The target is a glycosyltransferase family 28 C-terminal domain protein from Methanothrix, and the sequence used may cover just one domain of it. The binding site is a mostly helical surface where leucines, isoleucines and aromatic residues lie among polar and charged side chains.

Target sequence: MIFVTVGMHNQGFDRLIEKCDLLAGQIEDKMIIQKGSTSYCPRNAEYFDFASNEEFLKLIRQSSTVITHDGAGSILNCLLNKKRTIVVPRLKEYNECRYDNKLDLALELHKMKKIHLVTDLALLTPELIREAKAANSDQFENTLLINIKKYITK

Starting minibinder, 67 residues: MRELARKAARRFRNGGSRRAREDLRRAVDAAEGVDLSEFARLIVEELFNAGDEDALERFAIVYLLGQ

Predicted complex (target, then binder):
Amino acid sequence: MIFVTVGMHNQGFDRLIEKCDLLAGQIEDKMIIQKGSTSYCPRNAEYFDFASNEEFLKLIRQSSTVITHDGAGSILNCLLNKKRTIVVPRLKEYNECRYDNKLDLALELHKMKKIHLVTDLALLTPELIREAKAANSDQFENTLLINIKKYITK
Amino acid sequence: MRELARKAARRFRNGGSRRAREDLRRAVDAAEGVDLSEFARLIVEELFNAGDEDALERFAIVYLLGQ
Repeated sequence: MIFVTVGMHNQGFDRLIEKCDLLAGQIEDKMIIQKGSTSYCPRNAEYFDFASNEEFLKLIRQSSTVITHDGAGSILNCLLNKKRTIVVPRLKEYNECRYDNKLDLALELHKMKKIHLVTDLALLTPELIREAKAANSDQFENTLLINIKKYITK
Repeated sequence: MRELARKAARRFRNGGSRRAREDLRRAVDAAEGVDLSEFARLIVEELFNAGDEDALERFAIVYLLGQ
């Protein structure tokens, strides 16, 4: 299952939802779309606007791949549950957010190969979804231990 | 484990103070025979349930980026 989430923003994310709807018609995997405030209604996938945090976490745990906006909470939940994670940031130029303030986190995680950062939706393809690599759980745990140790020894 | 994670999460909501460091150190020490990834997941769940994106971002910077 592929889970698509755009977070709880007051602004819609039509660009991502429309692209994901198109992809849902092209792939064999079931896609479930959380579209938030987006007005466009998917035609090729199950969708809903909002759910409880418990239901949101349940959908992440049931997924093999998550396509998510650039929210820190969503990214953390995906990575800690060892999900293949594709991040499509909201952009102010498309009236999808008020500021482009989350790009630094997503960009750094992309450089570390922990997520697949997609800023051009032409690059969000069925091939990318099939080839998206989950973070290595053992190496990821070792990195996390090192990072926490650094933090607590300051 | 869950109570310790809730305490650590609360400290991240207070801006990563010295107490947040001390609570996290205690939690890591207590979790030596336990899956640290599970402990981190519990912290994130608490922060996510609180809806505190600023605290989640602070945690991500420490935990994922090592800063």

All structures and binding effects described here are computed predictions, with no experimental measurements behind them. Each candidate is made from the best design so far, called the template, and compared with it.

S17N, in a binder loop, leaves predicted affinity about the same. Serine and asparagine are both small and polar, and each only grazes target Tyr151. The starting design remains the template.

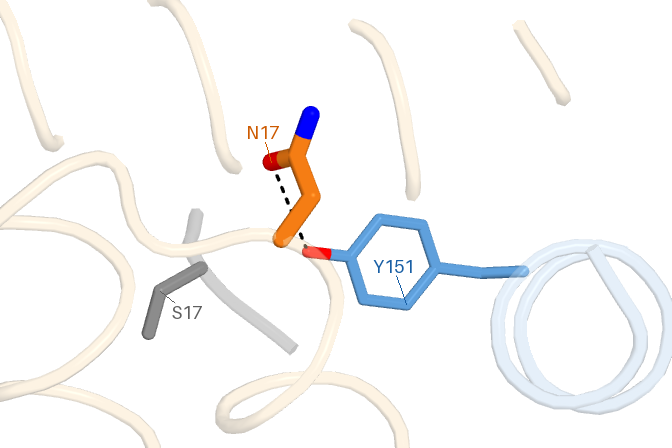
S17N beside target Tyr151, with the old side chain in gray, the new one in orange and the target in blue. Dashes in these pictures mark polar contacts in a single prediction; only those that persist from model to model count as bonds in the text.

L36F, in binder helix 3, is predicted to be harmless but brings no gain and is not kept. Leucine rests against target Leu145 and Ile148, whereas phenylalanine finds no lasting partner. Binder Arg21 also loses its hydrogen bond to the backbone of target Tyr151. These losses do not explain the unchanged outcome.

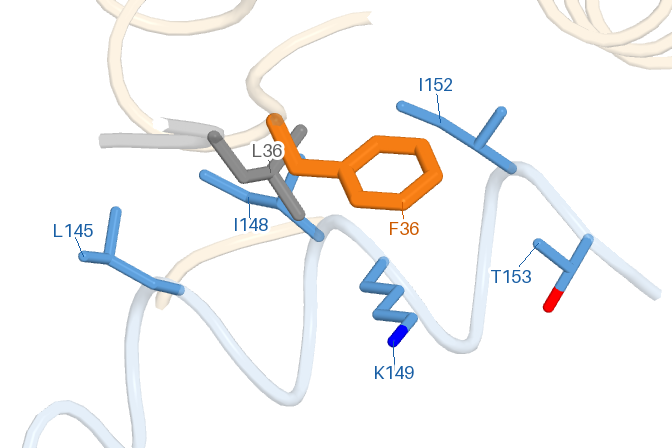
L36F with target Leu145, Ile148, Lys149, Ile152 and Thr153.

With E57H, in helix 4, predicted affinity is higher. Glutamate only brushes target Ala72 and Lys102, while histidine settles against Ala72. Nearby, binder Ile61 gains contact with target Leu105, and binder Tyr63 trades target Ile148 for Phe140. A largely neutral ring may help seat the helix on this nonpolar surface. This candidate becomes the template.

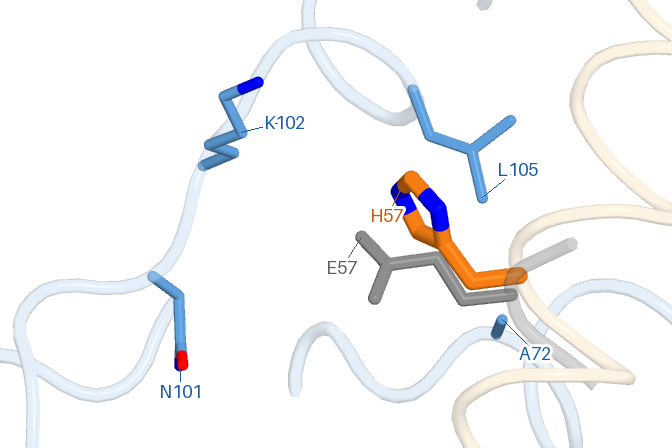
E57H with target Ala72, Asn101, Lys102 and Leu105.

F48W, in helix 3, makes little difference to predicted affinity. Both rings lie against target Asn53 and Phe56. Tryptophan adds target Leu57 and Asn77 but gives up Gly73 and the backbone hydrogen bond to Asn53, so gains and losses may cancel. The template keeps phenylalanine.

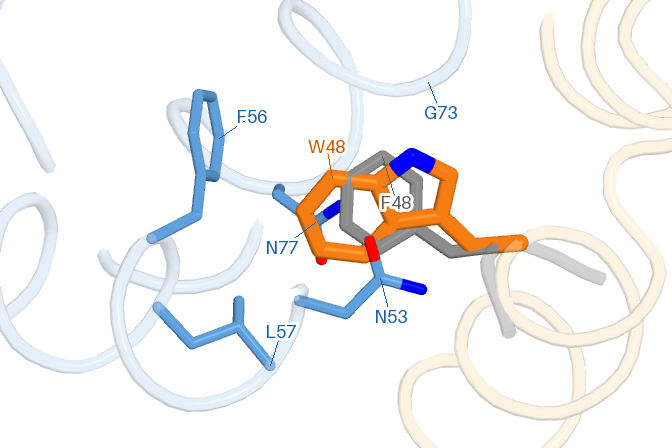
F48W with target Asn53, Phe56, Leu57, Gly73 and Asn77.

G66T, in the binder's tail, is predicted to destabilize the complex and is dropped. Glycine hardly meets target Asn147 and Lys150. Threonine forms a hydrogen bond to Asn147, but the backbone of binder Tyr63 loses its own bond to that residue, and binder Ile61 leaves target Leu105. The end of helix 4 may need glycine's backbone freedom.

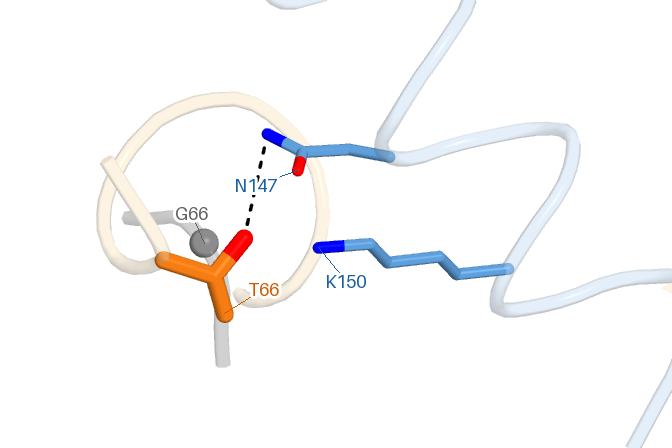
G66T with target Asn147 and Lys150.

The A60S candidate is expected to bind about as well as the template, which stays unchanged. Alanine in helix 4 touches target Leu76 and Leu105, and serine retains only Leu105. Its similar size probably makes the added hydroxyl tolerable.

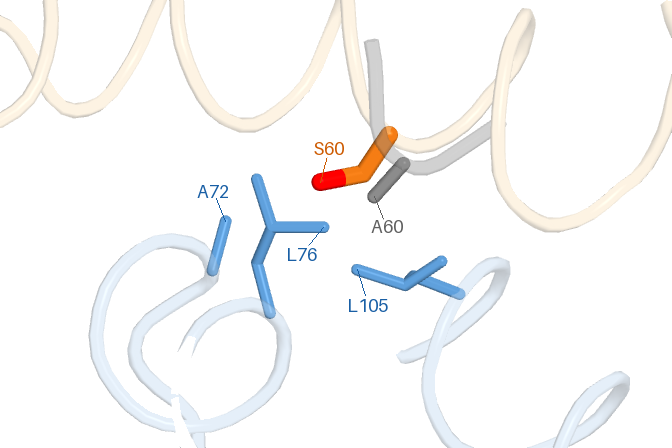
A60S with target Ala72, Leu76 and Leu105.

Predicted affinity is lower with Y63E, also in helix 4. Tyrosine lies against target Leu80, Phe140 and Leu144, and its backbone bonds to target Asn147. Glutamate keeps only a faint contact with Asn147. A charged side chain is likely a poor substitute for a ring covering this hydrophobic patch, and tyrosine stays.

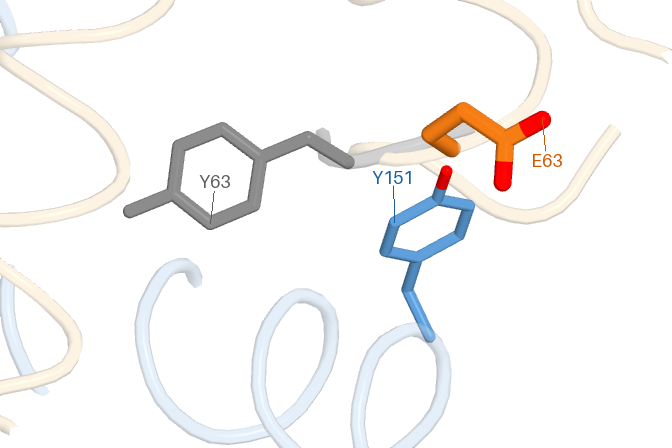
Y63E with target Tyr151, the old binder laid onto the new pose.

L64E, at the next position, is predicted to be harmful. Leucine sits among target Leu76, Leu79, Leu109 and Phe140. Glutamate loses Leu76 and Phe140 while gaining a salt bridge and a backbone hydrogen bond to target Lys114. Those bonds apparently cannot repay the lost packing and the cost of placing a charge among leucines. The mutation is discarded.

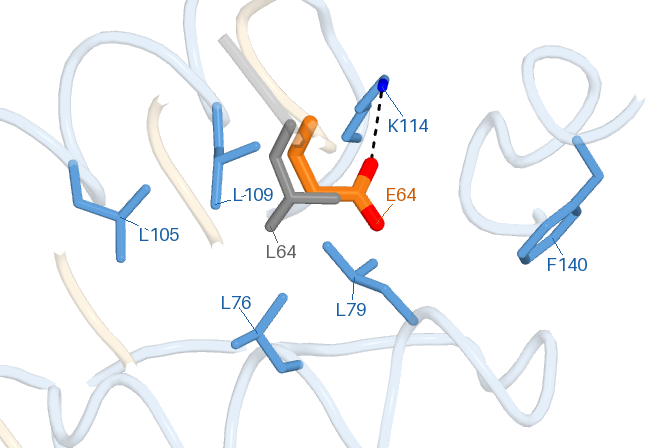
L64E with target Leu76, Leu79, Leu109, Lys114 and Phe140.

The L64P candidate is expected to be a much weaker binder and is set aside. Of leucine's target partners, proline keeps only Leu109, and binder Leu56 and Phe59 both part from target Leu76. Proline lacks the amide hydrogen used in helical bonding, so it may distort helix 4 as well as fill less space.

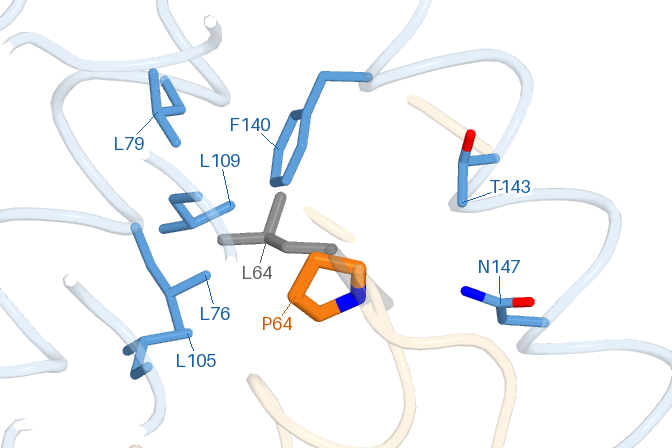
L64P with target Leu76, Leu79, Leu109 and Phe140.

R11V, in helix 1, is predicted to stabilize the complex. Arginine both touches target Tyr151 and forms a hydrogen bond to it, while valine keeps just the packing. A compact nonpolar group may suit the ring better than a long, flexible, charged one, though the contacts alone do not explain the gain. The template is now R11V+E57H.

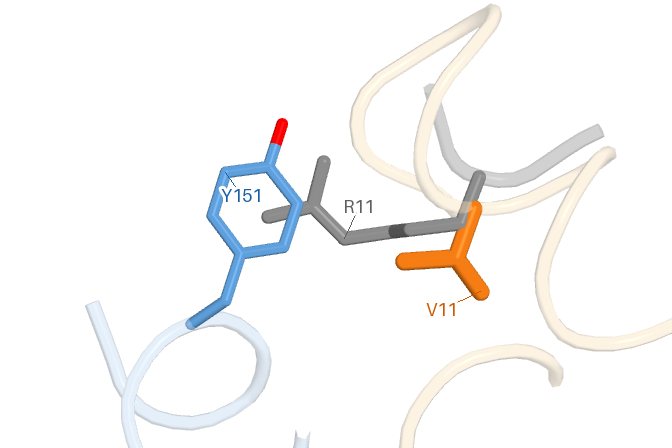
R11V with target Tyr151.

Predicted affinity holds steady with N49R, in helix 3. Asparagine's hydrogen bond to target Asn53 gives way to a glancing contact from arginine. That bond may be worth little, as is common where water can replace it. The template is unchanged.

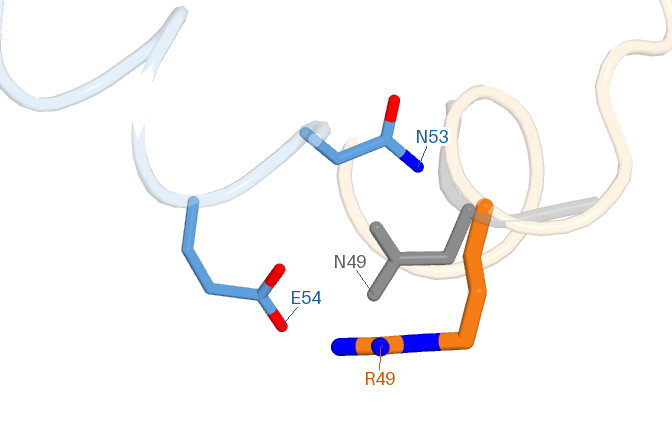
N49R with target Asn53 and Glu54.

L56V, in helix 4, is predicted to be very harmful and is not kept. Leucine spans target Ala72, Gly73 and Leu76, but the shorter valine reaches only Ala72. Binder Glu53 also loses its hydrogen bonds to the backbone of target Ala72 and Gly73, suggesting that leucine's fit helps position its polar neighbor.

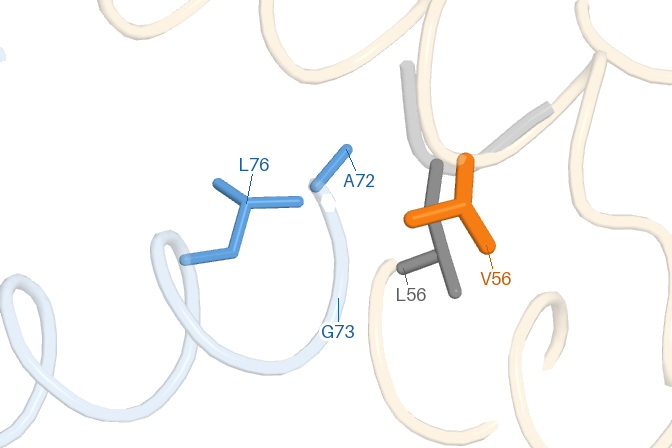
L56V with target Ala72, Gly73 and Leu76.

With A60L, the candidate is expected to be a weaker binder. Leucine keeps alanine's target partners, Leu76 and Leu105, and adds Ala72, Ile75 and Leu109. However, binder His57 loses a hydrogen bond to target Asp104, and binder Ile61 and Leu64 lose target Leu105 and Leu76, respectively. Since serine is tolerated here, the likely problem is bulk that props the helix away. Alanine stays.

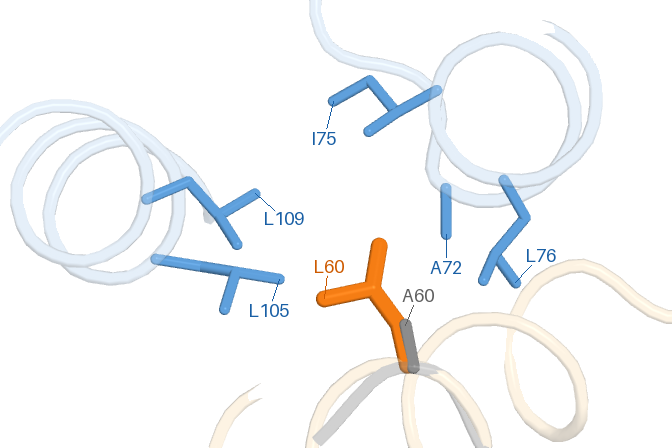
A60L with target Ala72, Ile75, Leu76, Leu105 and Leu109.

G15P, in the loop after helix 1, is predicted to be helpful. Glycine has no consistent target contact, and proline only skims target Tyr151. Farther off, binder Val34, Leu36 and Ser37 gain contacts with target Leu145, Asn142 and Glu141, respectively. The benefit may be indirect, through a stiffer loop that steadies the fold. The template becomes R11V+G15P+E57H.

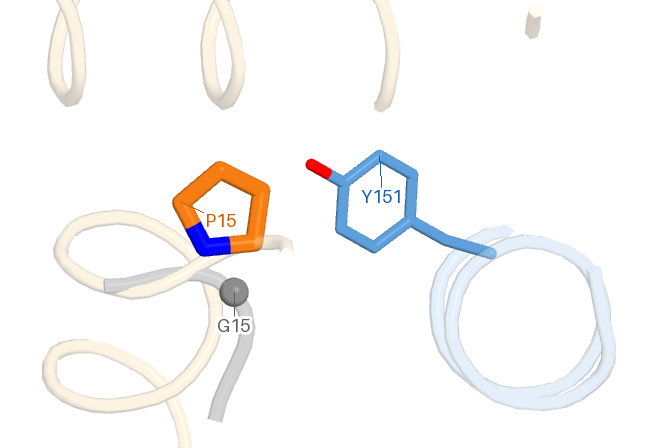
G15P with target Tyr151.

L36P has no clear effect on predicted affinity and is not carried forward. Leucine now meets target Glu141, Asn142 and Leu145, while proline keeps only Glu141. As with phenylalanine here, the lost contacts seem dispensable. The position lies near the start of helix 3, where proline is generally easier to accommodate.

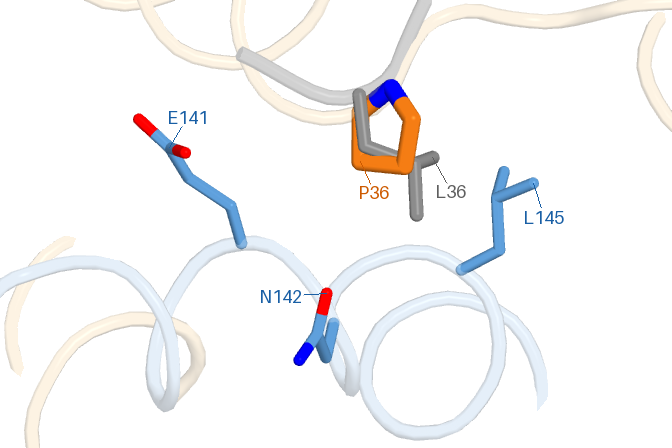
L36P with target Glu141, Asn142 and Leu145.

Predicted affinity is far lower with L56F. The ring keeps leucine's contacts with target Gly73 and Leu76 and adds Ala72, yet Gly73 loses its contact with binder Phe48 and its backbone hydrogen bond with binder Glu53. Together with the valine result, this suggests a space closely matched to leucine, which the template retains.

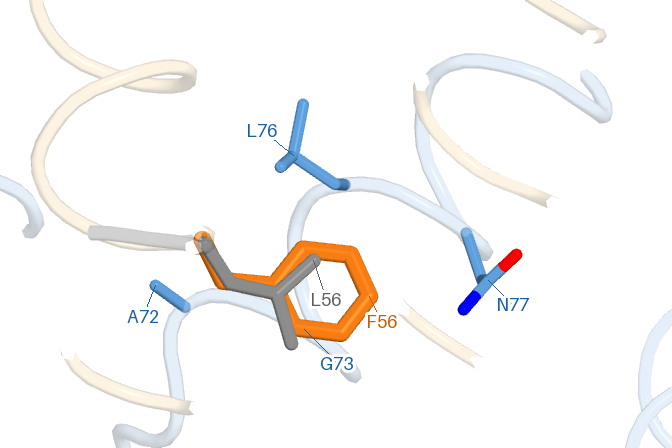
L56F with target Ala72, Gly73, Leu76 and Asn77.

F59I, in helix 4, is predicted to destabilize the complex greatly and is rejected. Phenylalanine bridges target Leu76 and Leu144, whereas isoleucine scarcely reaches Leu76 and misses Leu144. Both side chains are hydrophobic, so the ring's reach and shape are probably what count.

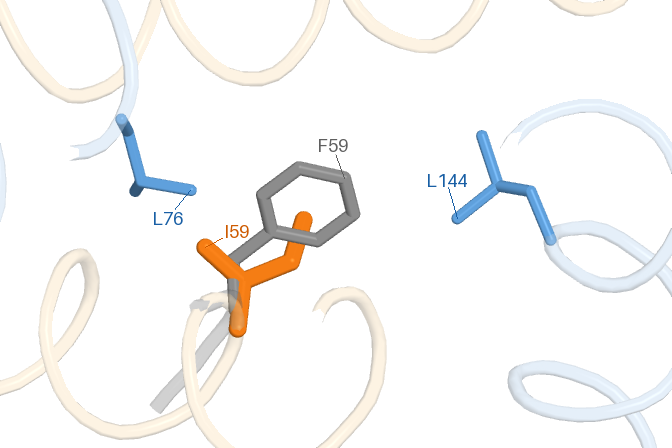
F59I with target Leu76 and Leu144.

I61K, in the same helix, is predicted to be harmless, without improving on the template. Isoleucine's packing against target Leu105 is exchanged for a salt bridge from lysine to target Asp104, while binder His57 loses target Ala72. This border between nonpolar and acidic surface seems to accept either chemistry. Isoleucine stays.

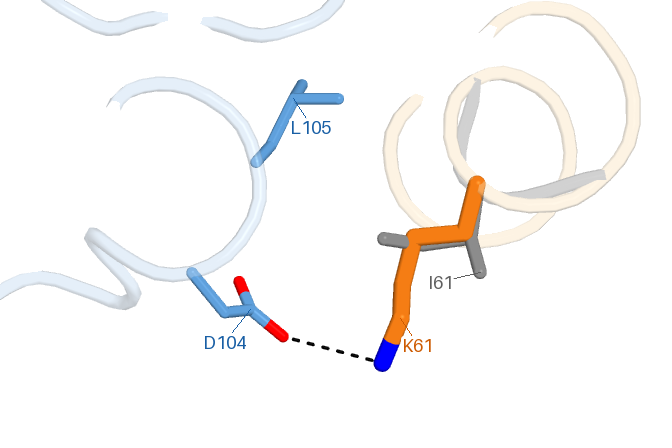
I61K with target Asp104 and Leu105.

The best design overall is R11V+G15P+E57H. Its predicted affinity is far higher than that of the starting design, and its interface is modelled with confidence.

Final sequence: MRELARKAARVFRNPGSRRAREDLRRAVDAAEGVDLSEFARLIVEELFNAGDEDALHRFAIVYLLGQ

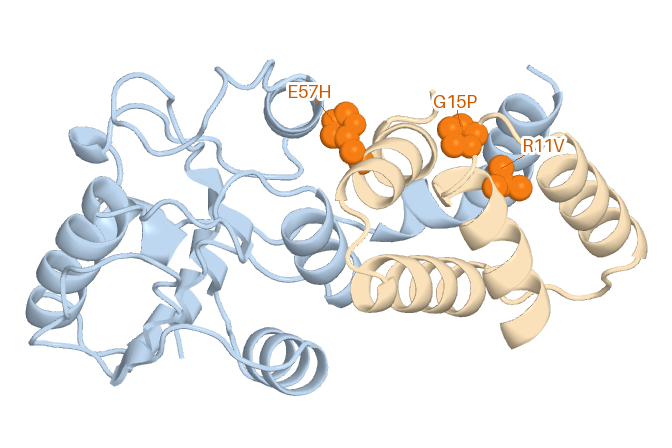
The whole final complex, with the target in pale blue, the binder in pale orange and the side chains changed by R11V+G15P+E57H as orange spheres.

Against this target, the predictions favor a binder whose helix 4 fits closely onto the hydrophobic surface around target Leu76. The binder positions carrying that fit call for leucine at 56, aromatic rings at 59 and 63, leucine at 64 and a small residue at 60. Histidine is preferred to glutamate at 57. Binder Glu53 is never mutated, but its bonds to the target backbone look worth preserving, since both unfavorable mutations at 56 disturb them. Elsewhere in the binder, the predictions favor valine at 11 against target Tyr151, proline at 15 and glycine at 66, while positions 17, 36, 48, 49 and 61 tolerate the alternatives tried.

The predictions argue against glutamate at binder positions 63 and 64, proline at 64, extra bulk at 60, loss of the ring at 59 and resizing the leucine at 56. They favor keeping the whole helix seated over adding a contact or polar bond at its neighbors' expense.